Designing a nanobody against a Dabb family protein

A lysine, with its long, flexible stem and charged tip, stands in a loop at one edge of the site considered here. The target is a Dabb family protein from Undibacterium, possibly a single domain of it, and the site spans both strand and helix.

Target sequence: MLGHIAAFSHHVLFCLKRPDSSEDRAQLLAALHALAQIEVVRGMHISLPAAPGHDPVVDRNYDLSLLLFFDSIEDEKTYQSHALHQKFIQENAALLGSVRVFDSFSQNSN

Starting nanobody: QVQLVESGGGLVQAGGSLRLSCAASGSISNAVMLGWYRQAPGKQRELVAAIFLGTYIKYADSVKGRFTLSRDNAKNTVYLQMNSLKPEDTAVYYCNVDRGGDYWGQGTQVTVSS

The predicted pose of the binder on its target:
């Protein structure tokens, strides 16, 4: 979709410590949805890797993806310090084996 | 497997500064947590500063505004800049990384004289 995109994106790819645990995946997924309550979050996309890869350029080495959109990098900082974000870390970080984080400024024209 | 080597500790007068470094033998860019703990004689080990999930930095209340955590992923190194040091900051400082497992350095002594 081409159009107005918020100025800043925060994209996290999560690998579970126990990727075969459906309970851990369900817990993480529910916890990610709760982050939508943070007012500075302008958009949220929570996803799984797409169907089994047949194109080697497609990186499928993660269990869950969180893509967040903000109006500014300052709003993303507000998100990180928010009590709900701190609660998310406190309750769920032990489920995670690794993370990759990609923060980006939009280059789209309005 | 990640090996961690701390450096930068030493003896410093109150009000002084030190910079701790923790060199990792492997990539730390995807760590769930990386940072520093400390343990003073007769006390429990406590969190000093850590980066969680790549971006969220938490500091112990006692060090906020005085200590700054940073990292250089290209060098696989975590830093702790410690300013306005107090005798209460005297402790062994340990580097800690959580990446598929819990890894610790052997510690570096920081001693702050009054």
């Amino acid at each position: 979709m081409l159009g107005h995109i918020a100025a800043f994106s925060h994209h996290v790819l999560f690998c579970l410590k126990r990727p075969d645990s459906s309970e851990d995946r369900a817990q993480l997924l529910a916890a990610l949805h709760a982050l939508a309550q943070i007012e500075v979050v302008r958009g949220m996309h929570i996803s799984l890797p797409a169907a089994p890869g047949h194109d080697p350029v497609v990186d499928r080495n993660y269990d869950l993806s969180l893509l967040l959109f903000f109006d500014s990098i300052e709003d993303e900082k507000t998100y990180q310090s928010h009590a709900l974000h701190q609660k998310f870390i406190q309750e769920n970080a032990a489920l995670l084996g690794s993370v990759r984080v990609f923060d980006s400024f939009s280059q789209n024209s309005n | 497997q990640v090996q961690l080597v701390e450096s930068g500790g030493g003896l410093v007068q109150a009000g002084g500064s030190l910079r701790l470094s923790c060199a990792a033998s492997g990539s730390i860019s995807n760590a769930v947590m990386l940072g520093w703990y400390r343990q003073a004689p007769g006390k429990q080990r406590e969190l000093v500063a850590a980066i969680f999930l790549g971006t969220y930095i938490k500091y112990a209340d006692s060090v906020k505004g005085r200590f700054t955590l940073s990292r250089d992923n290209a060098k696989n190194t975590v830093y702790l800049q410690m300013n306005s040091l107090k005798p209460e900051d005297t402790a062994v400082y340990y580097c800690n990384v959580d990446r598929g497992g819990d890894y610790w350095g052997q510690g570096t002594q920081v001693t702050v004289s009054s």

All structures and outcomes here are computed predictions, and none is measured. Numbering is sequential along each chain and follows no antibody scheme. Substitutions are always in the binder, and each variant is built on and compared with the best design so far, initially the starting nanobody.

1. Thr55Phe/Asp98His puts an aromatic ring in CDR2 and removes a negative charge from CDR3. The starting design has no reliable pose, so neither old residue has known partners. The variant is inferior by the score. It also fails to settle on the target, leaving no contacts to explain the difference.

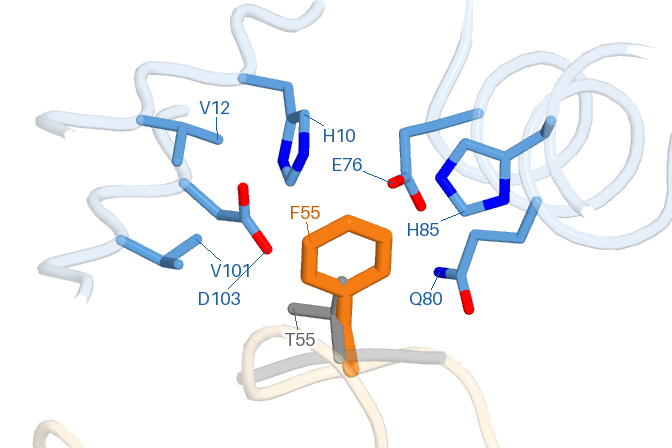
Thr55Phe near target Gln80, His85 and Val101, with the old side chain gray, the new one orange and target residues blue. These views use one predicted model apiece and draw its polar contacts as dashes; the text counts only contacts that most of the models share.

2. Leu34Val/Gly100Phe shortens a CDR1 side chain and adds a ring to CDR3, again at positions without known partners. By the score this variant is far superior, and both substitutions are carried forward. A defined pose appears, with Phe100 lying against target Lys17, Gly97 and Ser98 and forming a backbone-to-backbone hydrogen bond with Gly97. Val34 makes no consistent contact. The ring plausibly suits the flat surface beside a glycine, though this pair cannot apportion the credit.

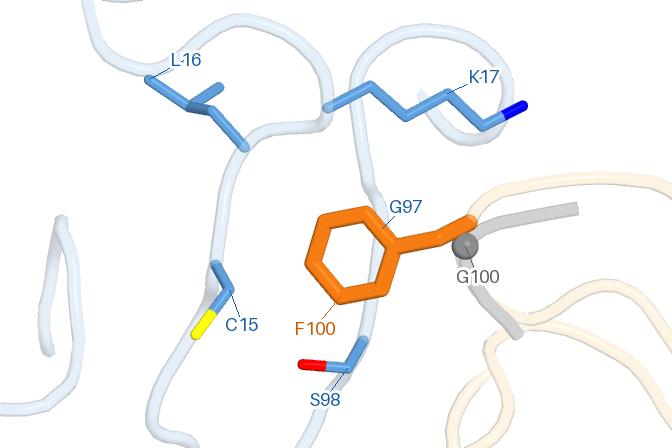
Gly100Phe with target Lys17, Gly97 and Ser98.

3. Phe52Leu/Tyr56Asp removes two CDR2 rings. Phe52 rests on target Ile89, while Tyr56 touches Gln80, Gln86 and Ile89 and hydrogen-bonds to Gln86. The result is far inferior by the score. No dependable pose remains, perhaps because leucine and a short, charged aspartate cover this helical surface poorly.

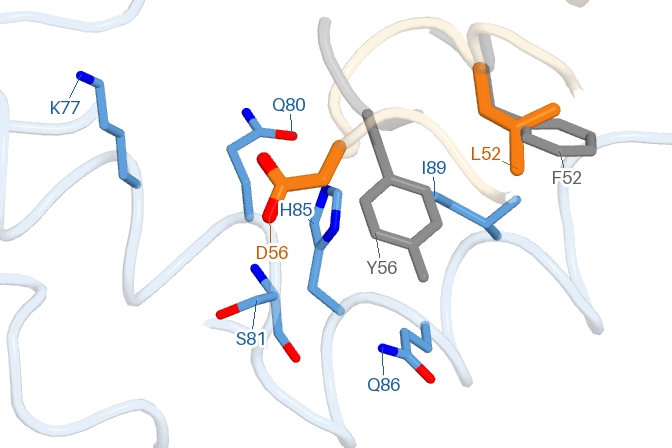
Phe52Leu/Tyr56Asp, overlaid on the earlier design's pose, with target Gln80, Gln86 and Ile89.

4. Phe100His puts a smaller, polar ring where phenylalanine meets target Lys17, Gly97 and Ser98. The score ranks it inferior. His100 keeps the contact and backbone bond with Gly97 and hydrogen-bonds to Ser98, but loses Lys17. Binder Leu53 shifts from target Phe88 to Leu96 and Val99, and binder Tyr56 gains a hydrogen bond to Gln90. The new bonds apparently do not repay the lost packing.

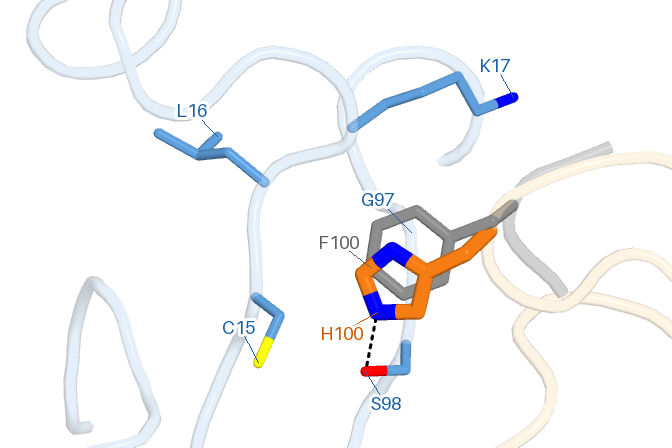
Phe100His with target Lys17, Gly97 and Ser98.

5. Arg99Leu/Phe100Gly replaces an arginine that only grazes target Gly97 and strips away the ring covering Lys17, Gly97 and Ser98. This variant is far inferior by the score, and its pose is unresolved. Glycine offers no side chain for packing and loosens the loop, making it the likelier cause.

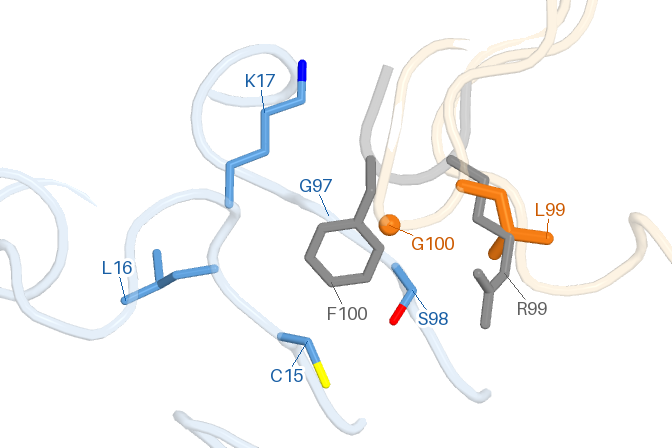
Arg99Leu/Phe100Gly with target Lys17, Gly97 and Ser98.

6. Val32Ile/Leu53Val enlarges one hydrophobic residue and shrinks another. Val32 nestles against target Ala93, Leu96, Gly97 and Ser98, and Leu53 against Phe88 and Ile89. By the score the pair is far inferior. The binder has no reliable placement; isoleucine may crowd a snug spot, valine may fall short of the helix, or both.

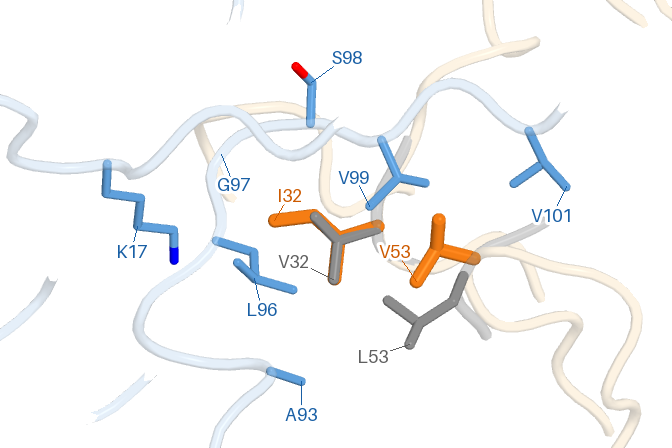
Val32Ile/Leu53Val, overlaid on the earlier design's pose, with target Ala93, Leu96, Gly97 and Val99.

7. Asp98Tyr/Phe100Leu changes two partners of target Lys17: the aspartate that forms a salt bridge with it, and the ring that also covers Gly97 and Ser98. The variant proves inferior by the score. Tyr98 lies against Lys17 and Gly97, while Leu100 keeps Gly97, Ser98 and the backbone bond. Elsewhere, binder Asn30 loses Ser98, Phe52 loses Ile89, Leu53 trades Phe88 for Leu96 and Val99, and Tyr56 reaches Gln90. Either the missing salt bridge or this shifted fit could be responsible.

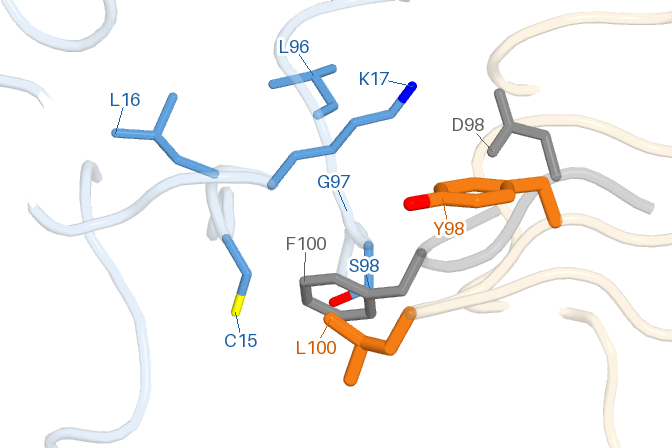
Asp98Tyr/Phe100Leu with target Lys17, Gly97 and Ser98.

8. Leu53Ile swaps the residue touching target Phe88 and Ile89 for its isomer. It is inferior by the score. Ile53 contacts Val99 in place of both helix residues. Since size and hydrophobicity are essentially unchanged, shape probably matters: isoleucine branches closer to the backbone.

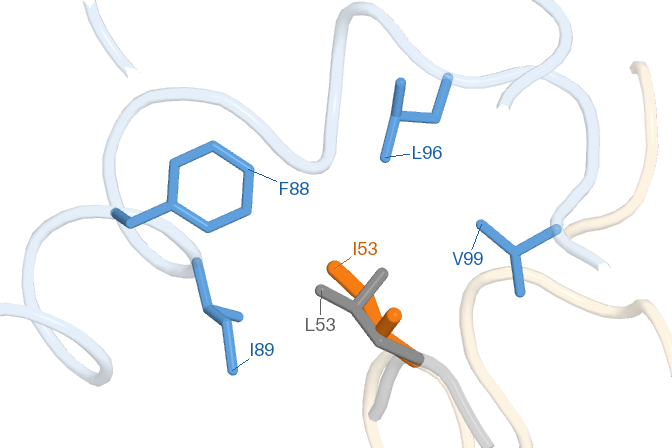
Leu53Ile with target Phe88, Ile89 and Val99.

9. Gly54Tyr/Phe100Leu adds bulk where glycine brushes target Val99 and removes the ring from Lys17, Gly97 and Ser98. The score places this variant far below the best design so far. No credible pose emerges. Tyrosine may not fit the CDR2 turn, but its effect cannot be separated from the leucine's.

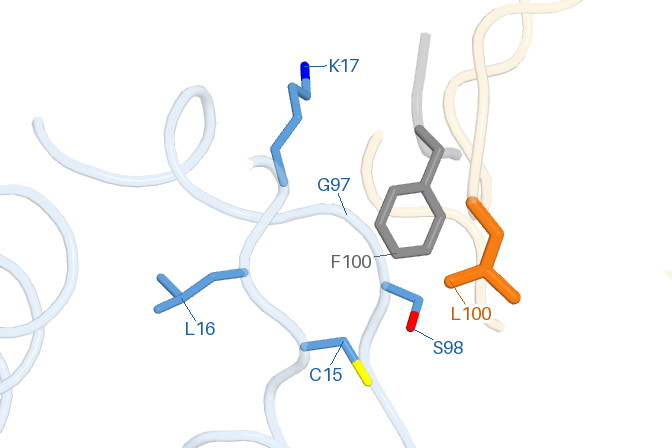
Phe100Leu with target Lys17, Gly97 and Ser98.

10. Phe100Leu alone replaces the ring on target Lys17, Gly97 and Ser98 with a branched aliphatic group. It is far inferior by the score. The pose is lost, so variant 9 needs no fault in Tyr54 to explain it. Hydrophobicity alone seems insufficient here. Variant 7 keeps a pose with the same leucine, possibly because Tyr98 supplies another ring against Lys17 and Gly97.

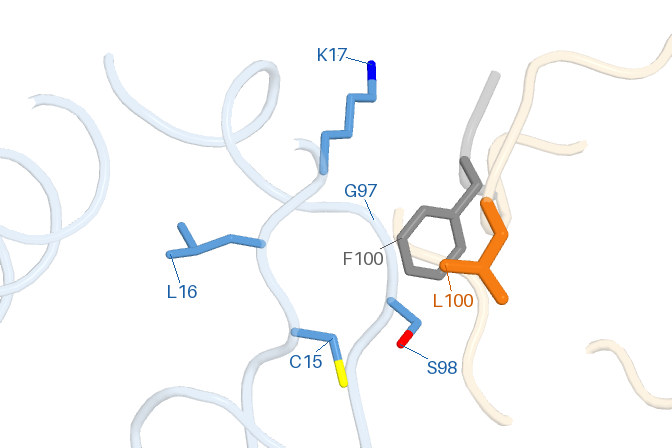
Phe100Leu with target Cys15, Lys17, Gly97 and Ser98.

11. Phe52Leu/Tyr56Gln replaces the ring on target Ile89 and the tyrosine on Gln80, Gln86 and Ile89. The outcome is inferior by the score. Leu52 has no lasting contact, Gln56 only skims Gln80, His85, Gln86 and Ile89, and binder Asp98 loses its salt bridge. A pose survives, unlike in variant 3, suggesting that position 56 tolerates neutral glutamine better than aspartate.

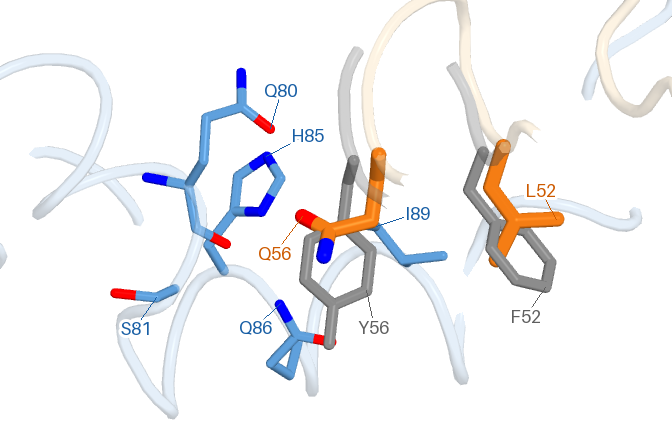
Phe52Leu/Tyr56Gln with target Gln80, His85, Gln86 and Ile89.

12. Tyr56Gln alone changes the residue that covers target Gln80, Gln86 and Ile89 and hydrogen-bonds to Gln86. By the score it is inferior. Gln56 makes only glancing contact with all three, and the bond is gone. A flexible amide seems a poor replacement for a broad ring.

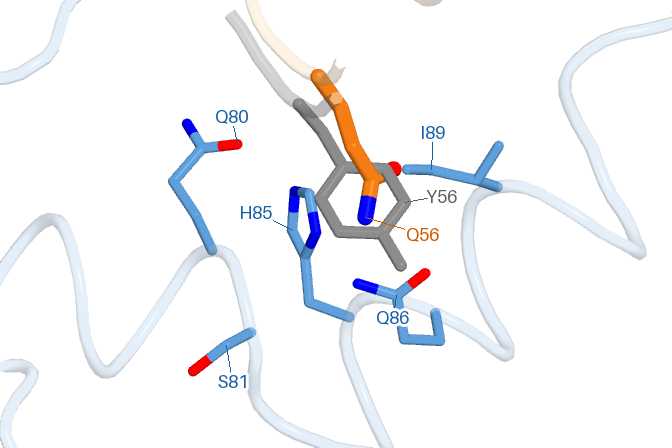
Tyr56Gln with target Gln80, Gln86 and Ile89.

13. Ser29Gln/Leu53Pro lengthens a CDR1 residue in faint contact with target Val99 and replaces the leucine on Phe88 and Ile89. The variant ranks far inferior by the score, with no trustworthy pose. Proline shortens the side chain's reach and constrains the backbone, a plausible cause, although glutamine may contribute.

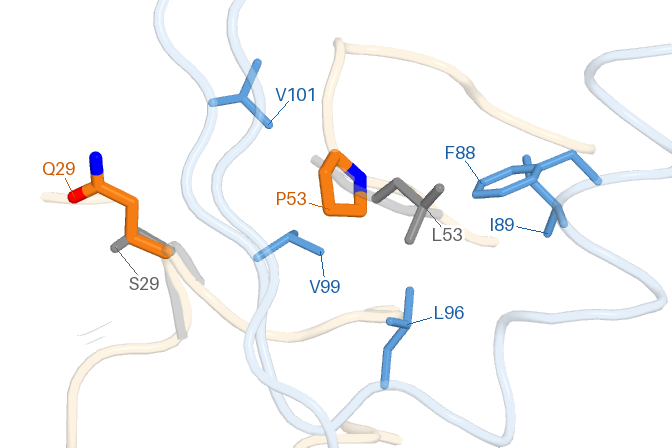
Ser29Gln/Leu53Pro, overlaid on the earlier design's pose, with target Phe88, Ile89 and Val99.

14. Tyr56His/Phe100Tyr exchanges ring for ring, one on target Gln80, Gln86 and Ile89, the other on Lys17, Gly97 and Ser98. The variant is about level by the score and is not adopted. His56 hydrogen-bonds to the Gln80 backbone and rests on His85 and Ile89. Tyr100 preserves the phenylalanine's contacts, though binder Asp98 loses its salt bridge. Both positions seem to accept these rings, unless a gain masks a loss.

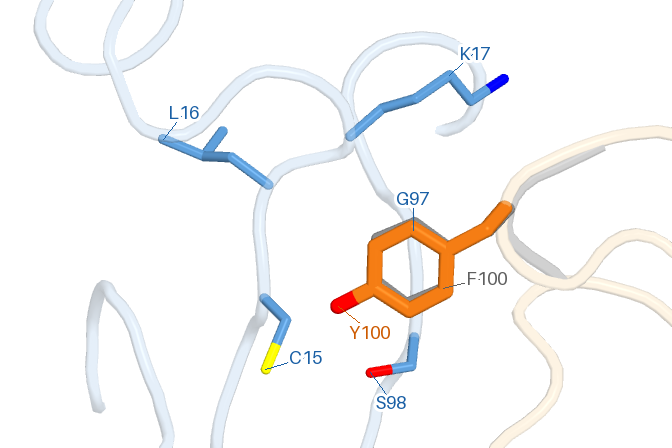
Phe100Tyr with target Lys17, Gly97 and Ser98.

15. Arg99Leu alone replaces the arginine that grazes target Gly97. It is superior by the score and is carried forward. Leu99 settles against Ser98, which binder Asn30 no longer touches. The gain may come from closer packing or from removing a positive charge near target Lys17. This also points to Phe100Gly as the damaging substitution in variant 5.

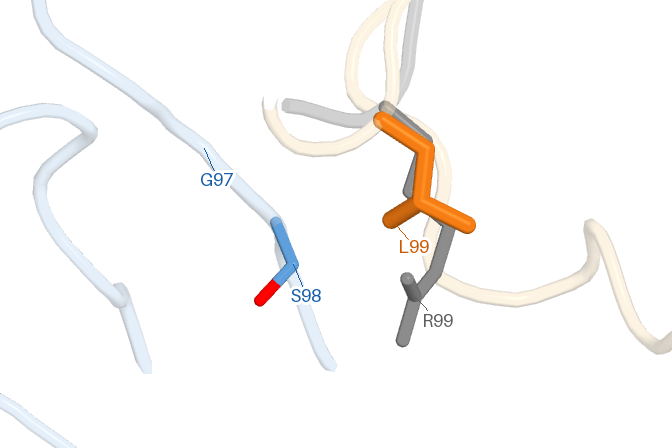
Arg99Leu with target Gly97 and Ser98.

16. Met33Leu/Gly101Asp changes a CDR1 methionine with no consistent target contact and a CDR3 glycine that brushes target Lys17. The score ranks the pair superior, and both are kept. Neither new residue touches the target steadily, and binder Val32 loses Ala93, so the contacts do not explain the gain.

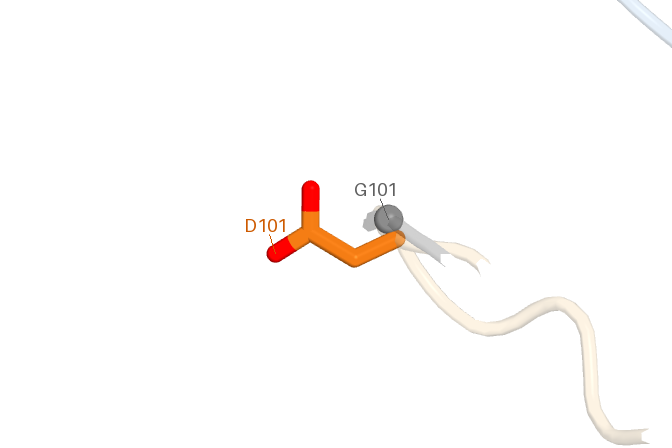
Gly101Asp, with no target residue close enough to be drawn.

The best design overall is variant 16, carrying Met33Leu/Leu34Val/Arg99Leu/Gly100Phe/Gly101Asp. It is far superior to the start by the score, although its predicted interface is only moderately confident.

Final nanobody: QVQLVESGGGLVQAGGSLRLSCAASGSISNAVLVGWYRQAPGKQRELVAAIFLGTYIKYADSVKGRFTLSRDNAKNTVYLQMNSLKPEDTAVYYCNVDLFDDYWGQGTQVTVSS

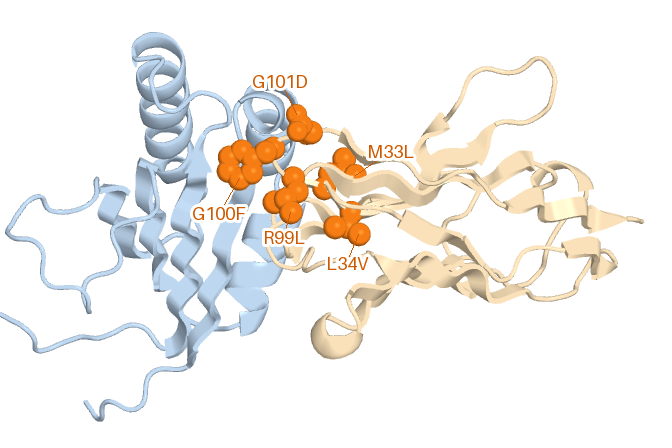
The final complex, with the target pale blue, the binder pale orange and side chains that differ from the start as orange spheres.

The predictions favor a binder that covers two neighboring surfaces. On the strand side, they favor an aromatic ring at binder position 100, phenylalanine or perhaps tyrosine, lying on target Cys15, Lys17, Gly97 and Ser98 with a backbone bond to Gly97. Leucine is preferred to arginine at 99. Binder Asp98 pairs with Lys17, though that salt bridge may be dispensable. In CDR1, compact Val32 fits against target Leu96, Gly97 and Ser98, while Asn30 touches Val99 and Arg100 and bonds backbone to backbone with Val99.

On the helical side, the predictions favor binder Leu53 against target Phe88 and Ile89, and a ring at 56, tyrosine or perhaps histidine, across Gln80 and Ile89. Binder Phe52 adds cover on Ile89, and Thr55 hydrogen-bonds to Gln80.

The substitutions to avoid, by these predictions, are glycine, leucine or histidine at 100, glutamine at 56 and isoleucine at 53. Aspartate at 56 and valine or proline at 53 are also suspect, though each appears only alongside another substitution.